The target is a helix-turn-helix domain protein from Clostridium.

Target sequence: MIKERLNELPPLITVKEMAQVLRIERSTANEIIYRENFTIIMLKSRRTRIIKEELINWLENNTAKYKFNG

Starting minibinder sequence: NLPDEEQQARGLGRKQVIIAELDKEKDTISVEIRLKGEDGESYTFRETVPVKDSGSLPRMIVAAAKRNPKFAPRLLSIAEIMPLVLAEVKRAAQ

This is the structural model for those sequences.
Amino acid sequence: MIKERLNELPPLITVKEMAQVLRIERSTANEIIYRENFTIIMLKSRRTRIIKEELINWLENNTAKYKFNG
Amino acid sequence: NLPDEEQQARGLGRKQVIIAELDKEKDTISVEIRLKGEDGESYTFRETVPVKDSGSLPRMIVAAAKRNPKFAPRLLSIAEIMPLVLAEVKRAAQ
Repeated sequence: MIKERLNELPPLITVKEMAQVLRIERSTANEIIYRENFTIIMLKSRRTRIIKEELINWLENNTAKYKFNG
Repeated sequence: NLPDEEQQARGLGRKQVIIAELDKEKDTISVEIRLKGEDGESYTFRETVPVKDSGSLPRMIVAAAKRNPKFAPRLLSIAEIMPLVLAEVKRAAQ
């Protein structure tokens, strides 16, 4: 289950971690992040984090849609 | 790979951005929080503190929330996660 994979991740996650958990390409993960207005945390040039809880909430609101993207 | 400016333009109407950086030479942490409301109003919190004083940043954000009722709920939520952001920026600077 995606939720179980998310539990293994820290509270702030990378775009790569998001993409791996969702089994999507990194470019698709970036598109979701910007389209859905996820909070962007920038630690330095090229070091981005997102908030895992925002991803969880987004997934819960889009469960049927995402079921077949896995 | 898009430049940062172009990514920002594509995200016109971005609601929430947190920028946190550690300057090893000055031994400081800078935090910038950019918030945009539904009506297009913007708020920016910007502080630089010595690394040893970084634990004060959540309280400073709470104080900013008290001064800005419109963005207070979002600032308070950010204050709650700020210790995690600070821990991550310190790890990233290793």

All structures and binding effects described here are computed rather than measured.

The first design carries R14A, in a binder loop where Arg14 only grazes target Asn37. Modeling suggests that the binder retains its affinity. Ala14 rests against target Ile40 and the binder shifts position, which may compensate for losing the long side chain. The starting sequence remains the baseline.

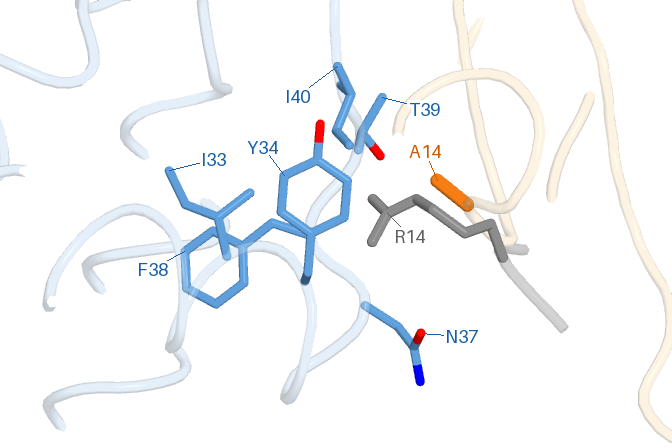
R14A near target Asn37 and Ile40, with the old side chain in gray, the new one in orange and target residues in blue. Here and below, any dashes link polar atoms that lie close in one sampled model; the discussion ignores those that don't recur across predictions.

The next design combines I18L, A20E, L84K and E88D. In the binder's first strand, Ile18 lies against target Thr39 and Ile41 and forms backbone hydrogen bonds with Ile40 and Met42, while Ala20 also pairs with target Met42. In its third helix, Leu84 touches target Pro11 and Leu12, and Glu88 touches target Leu43 and forms a salt bridge with Arg49. Binding is expected to fall far below the baseline. No reliable bound arrangement emerges, so contacts cannot identify the cause, and the mutations are discarded.

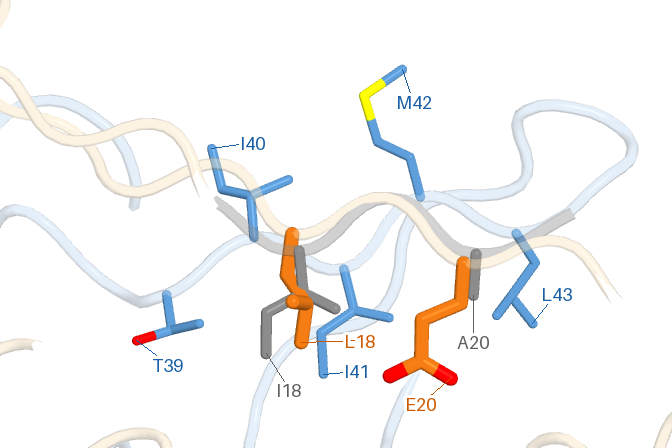
I18L and A20E beside the target segment from Thr39 to Leu43.

A20M enlarges a strand residue whose only contact is its backbone hydrogen bond with target Met42. Here the mutation keeps predicted binding steady. Met20 preserves that bond and reaches target Leu43, which binder Glu88 releases, while binder Val85 replaces Leu84 against target Leu12. These exchanges may cancel out, and Ala20 stays.

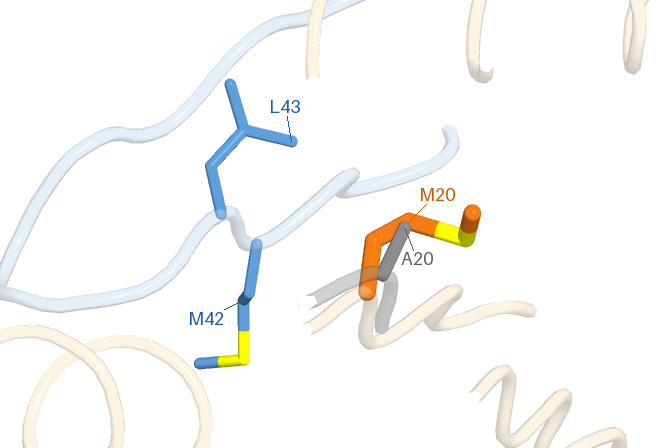
A20M with target Met42 and Leu43.

A20E places an acid at the same position opposite target Met42. Modeling suggests that the binder loses much of its affinity. Glu20 makes no lasting contact and the strand slips: binder Val17 takes over the pairing with target Ile40 from Gln16, which also leaves target Thr39. A new salt bridge from binder Lys15 to target Glu54 does not make up the loss. Since methionine fits, charge is a likelier problem than size. The mutation is rejected.

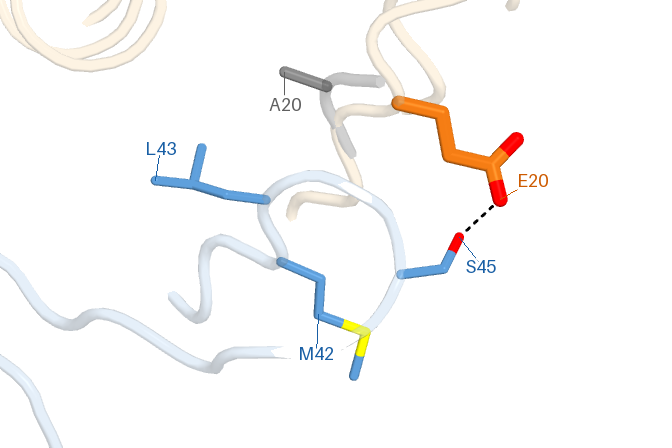
A20E with target Met42, Leu43 and Ser45.

A92Q alters the end of the binder's third helix, where the Ala92 backbone hydrogen-bonds to target Arg47. In this variant, binding is expected to stay level with the baseline. Gln92 also bonds to target Arg47, so it appears to add little, and binder Arg91 comes near the similarly charged target Arg49. Ala92 is retained.

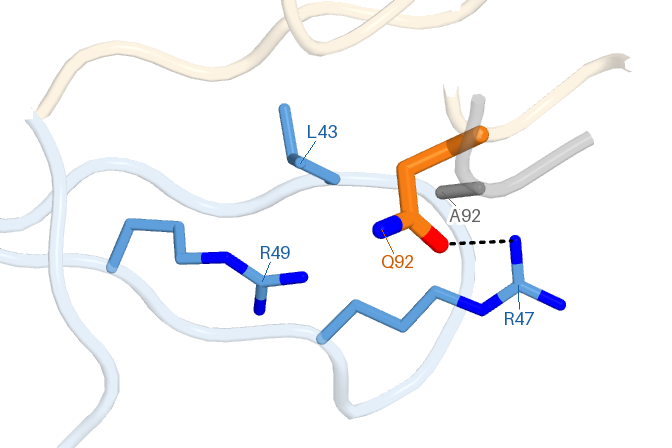
A92Q with target Leu43, Arg47 and Arg49.

I18M replaces the branched side chain that lies against target Thr39 and Ile41. Here the mutation lowers predicted binding. Met18 keeps the backbone pairing and the contact with target Ile41 but loses Thr39. Isoleucine branches close to the backbone, which probably helps it cover both residues and favors a strand conformation. Ile18 stays.

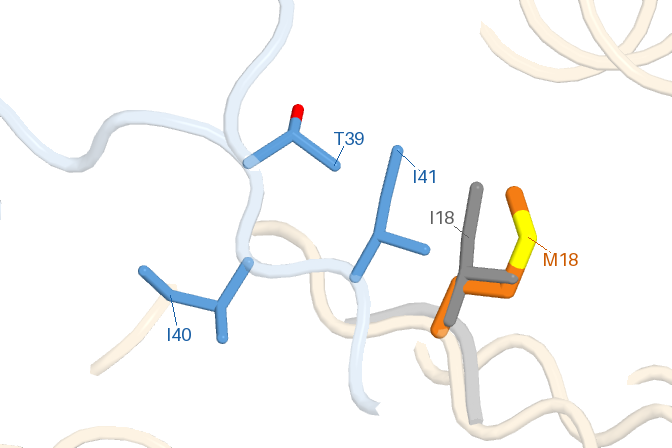
I18M with target Thr39, Ile40 and Ile41.

Another design brings together Q8K, I19F, L84F and R91K. Binder Gln8 and Arg91 have no persistent target contacts, Ile19 touches target Met42, and Leu84 touches target Pro11 and Leu12. Modeling suggests that the binder gains affinity. Both phenylalanines keep their predecessors' partners, Lys8 reaches target Tyr34, and Lys91 remains unengaged. Binder Val85 also gains target Leu12, while Glu88 loses target Leu43. The aromatic rings may cover their nonpolar patches more fully, although no single mutation can be credited. All four enter the new baseline.

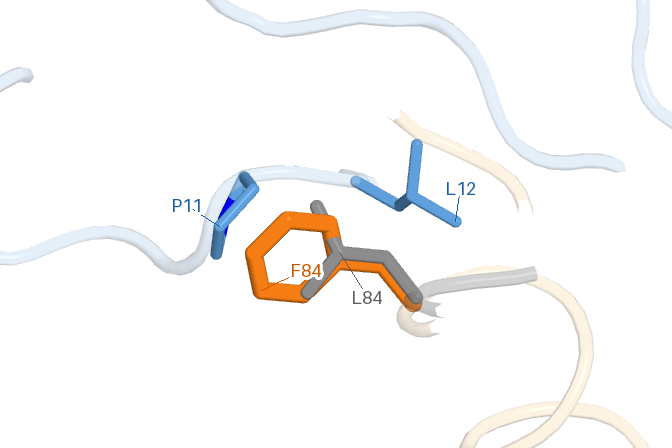
L84F with target Pro11 and Leu12.

E80A removes a charge from the binder's third helix, at a position with no regular target partner. Binding is expected to match the new baseline. Ala80 is equally uninvolved, which probably explains the result, and the mutation is not kept.

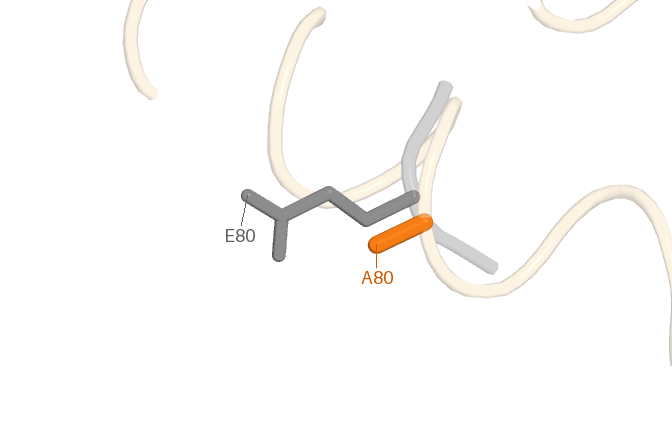
E80A, with no target residue near enough to be drawn.

V89A trims a residue on the same helix that only brushes target Leu43. Here the mutation raises predicted binding. Ala89 is still at the margin of that contact, but neighboring Glu88 settles back against target Leu43, while binder Lys8 leaves target Tyr34. The smaller side chain may let the helix sit more comfortably on the target strand. V89A joins the baseline.

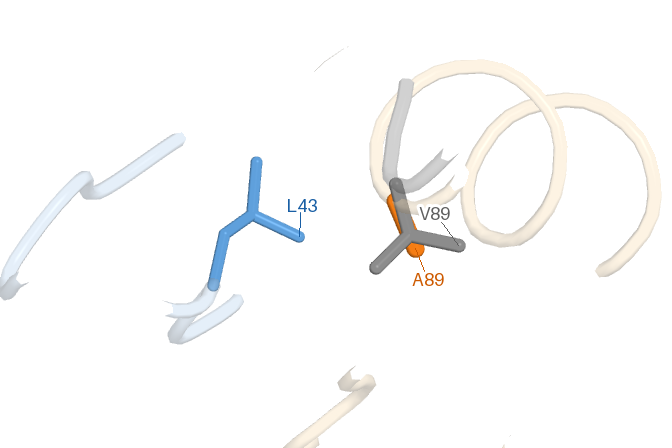
V89A with target Leu43.

The following design carries L2Y, E6D, R14K and Q16S. In the binder's first helix, Leu2 skims target Asn30 and Glu6 has no stable partner. Arg14 now hydrogen-bonds to the backbone of target Ile33 and lies against Tyr34 and Ile40. Binder Gln16 touches and hydrogen-bonds to target Thr39 and pairs with the Ile40 backbone. Modeling suggests that the binder loses affinity. Its position shifts, Tyr2 and Asp6 are unengaged, and Lys14 merely grazes target Asn37. Ser16 loses the hydrogen bond to target Thr39 but keeps the other contacts. The lost interactions at positions 14 and 16 are plausible causes, though their effects cannot be separated. The baseline stands.

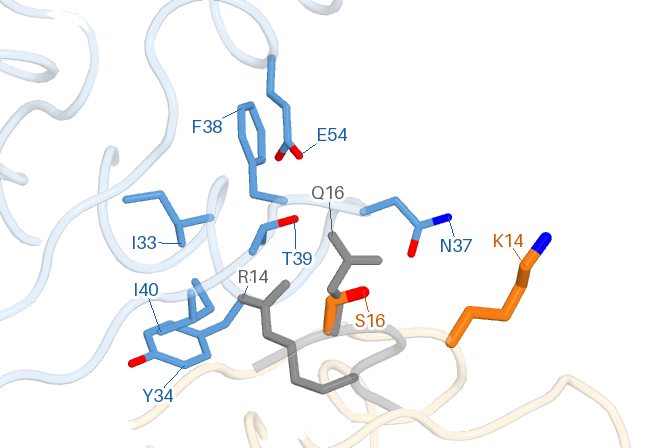
Q16S and R14K with target residues including Ile33, Tyr34, Asn37, Thr39 and Ile40.

E6Q, F19M, E88W and A89I come next as a group. Binder Glu6 is free, Phe19 rests on target Met42, Glu88 engages target Leu43 and Arg49, and Ala89 lightly meets target Leu43. Binding is expected to decrease sharply from the baseline. Gln6 stays free, Met19 keeps target Met42, and Ile89 presses on target Leu43. Trp88 spreads over target Ile41, Leu43, Arg47, Thr48 and Arg49, but the salt bridge is gone, as is the bond from binder Ala92 to target Arg47. Broader contact apparently fails to replace these polar interactions, and the added bulk may crowd the helix. None of the mutations is kept.

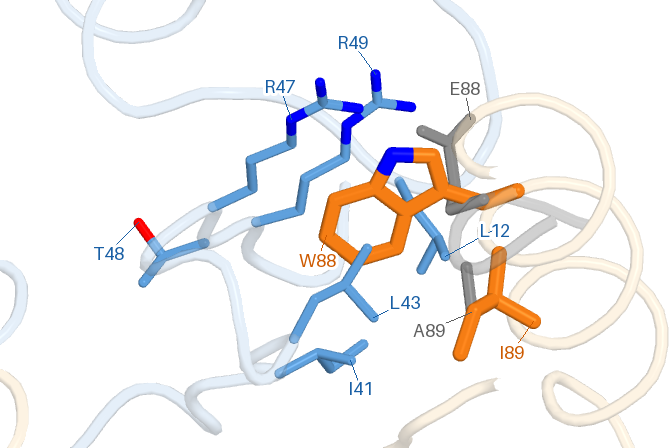
E88W and A89I with target residues including Ile41, Leu43, Arg47 and Arg49.

A further design combines E6M, V17W, F19L and A92W. Binder Glu6 lacks a partner, Val17 faintly touches target Ile40 and Met42, Phe19 covers target Met42, and Ala92 both touches and hydrogen-bonds to target Arg47. Here the mutations greatly lower predicted binding. Met6, Trp17 and Leu19 gather on target Met42, with Trp17 also on target Ile40. Trp92 lies against target Arg47 and Arg49 without the hydrogen bond, and binder Gln16 loses its backbone pairing with target Ile40. The large rings may disturb both ends of the interface, although neither is tested alone. The baseline is unchanged.

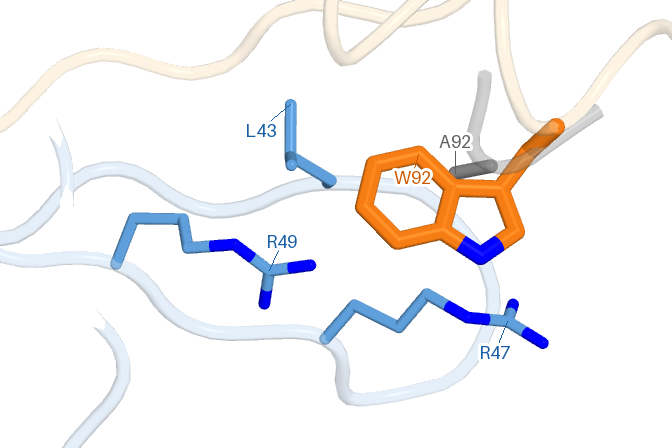
A92W with target Leu43, Arg47 and Arg49.

Q7F changes a residue in the binder's first helix that has no consistent target contact. Modeling suggests that affinity is preserved. Phe7 reaches target Met42, but binder Phe19 already touches that side chain, so a second ring may have little left to bury. Gln7 stays.

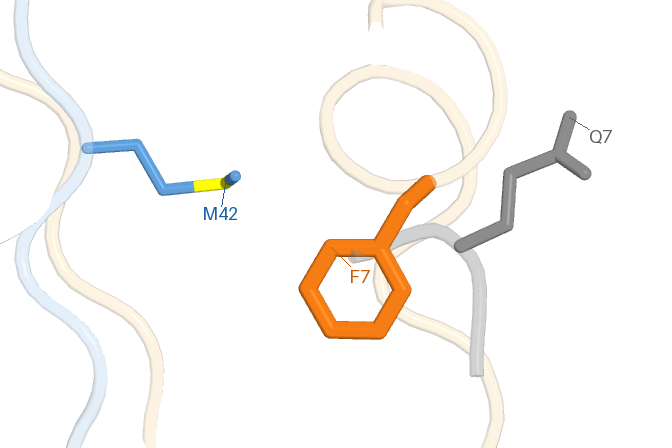
Q7F with target Met42.

F84Y adds a hydroxyl to the binder ring lying on target Pro11 and Leu12. In this variant, binding is expected to stay level with the baseline. Tyr84 keeps both partners, suggesting that the ring does the work and the hydroxyl is simply tolerated. Phe84 is retained.

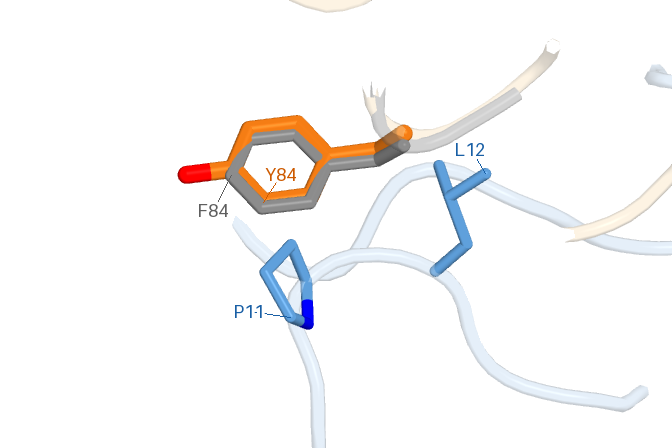
F84Y with target Pro11 and Leu12.

P3K falls near the start of the binder's first helix, where Pro3 makes no sustained contact. Here the mutation leaves predicted binding about the same. Lys3 finds no target partner either, consistent with a position outside the interface, and it is not carried forward.

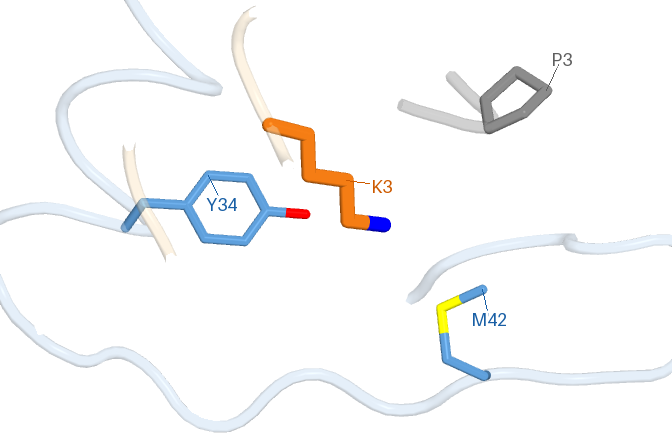
P3K with target Tyr34 and Met42, the earlier binder superimposed on the new pose.

The next design carries E5A, I18L, F19E and E21R. Binder Glu5 is unengaged, while along the strand Ile18 touches target Thr39 and Ile41, Phe19 touches target Met42, and Glu21 touches target Lys44. Modeling suggests that the binder loses affinity. Ala5 remains free, and Leu18 keeps its backbone pairing but loses target Thr39, as Met18 does. Glu19 sets a charge against the nonpolar target Met42. Arg21 stays beside the positive target Lys44 and bonds to the Leu43 backbone, and the backbone of binder Ala92 gains a bond to target Lys44. Poorer side-chain matching along the strand may outweigh these new bonds, and the mutations are dropped.

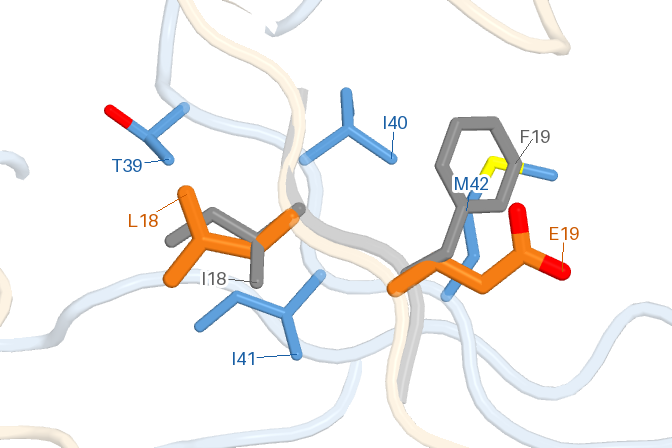
I18L and F19E beside the target segment from Thr39 to Met42.

The best design overall contains Q8K, I19F, L84F, V89A and R91K, and it is predicted to bind better than the starting sequence, with a confidently modeled interface.

Final sequence: NLPDEEQKARGLGRKQVIFAELDKEKDTISVEIRLKGEDGESYTFRETVPVKDSGSLPRMIVAAAKRNPKFAPRLLSIAEIMPFVLAEAKKAAQ

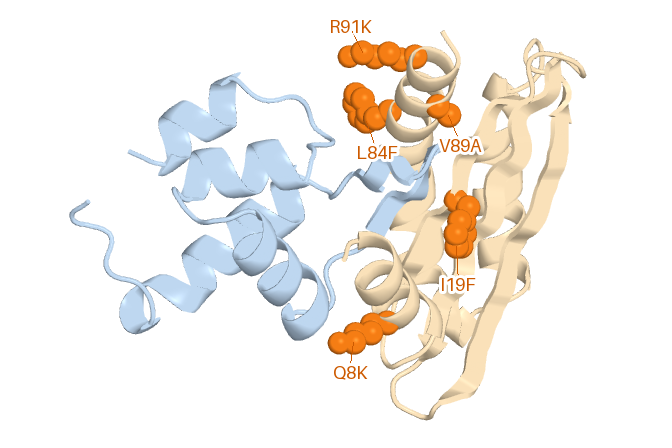
The final complex, with the target in pale blue, the binder in pale orange and the side chains that differ from the start as orange spheres.

Against this target, the predictions favor a binder strand whose positions 16, 18 and 20 pair with the backbone of target Ile40 and Met42. Along it, they favor Gln16 to hydrogen-bond with target Thr39, isoleucine at 18 to span target Thr39 and Ile41, a nonpolar residue such as Phe19 on target Met42, and an uncharged alanine or methionine at 20. Binder Arg14 and Glu21 add flanking contacts, although Arg14 appears dispensable in the starting design.

On the adjoining helix, the favored design sets nonpolar Ile81 against target Ile51, an aromatic ring at 84 against target Pro11 and Leu12, and Val85 against target Leu12 and Ile41. It keeps Glu88 for the salt bridge to target Arg49, a small residue at 89, and a hydrogen bond from position 92 to target Arg47. The predictions argue against glutamate at 20 and methionine at 18 and, less certainly because the mutations come in groups, against an acid at 19 or tryptophan at 17, 88 or 92. They favor preserving the strand pairing and polar anchors over adding contact surface at their expense.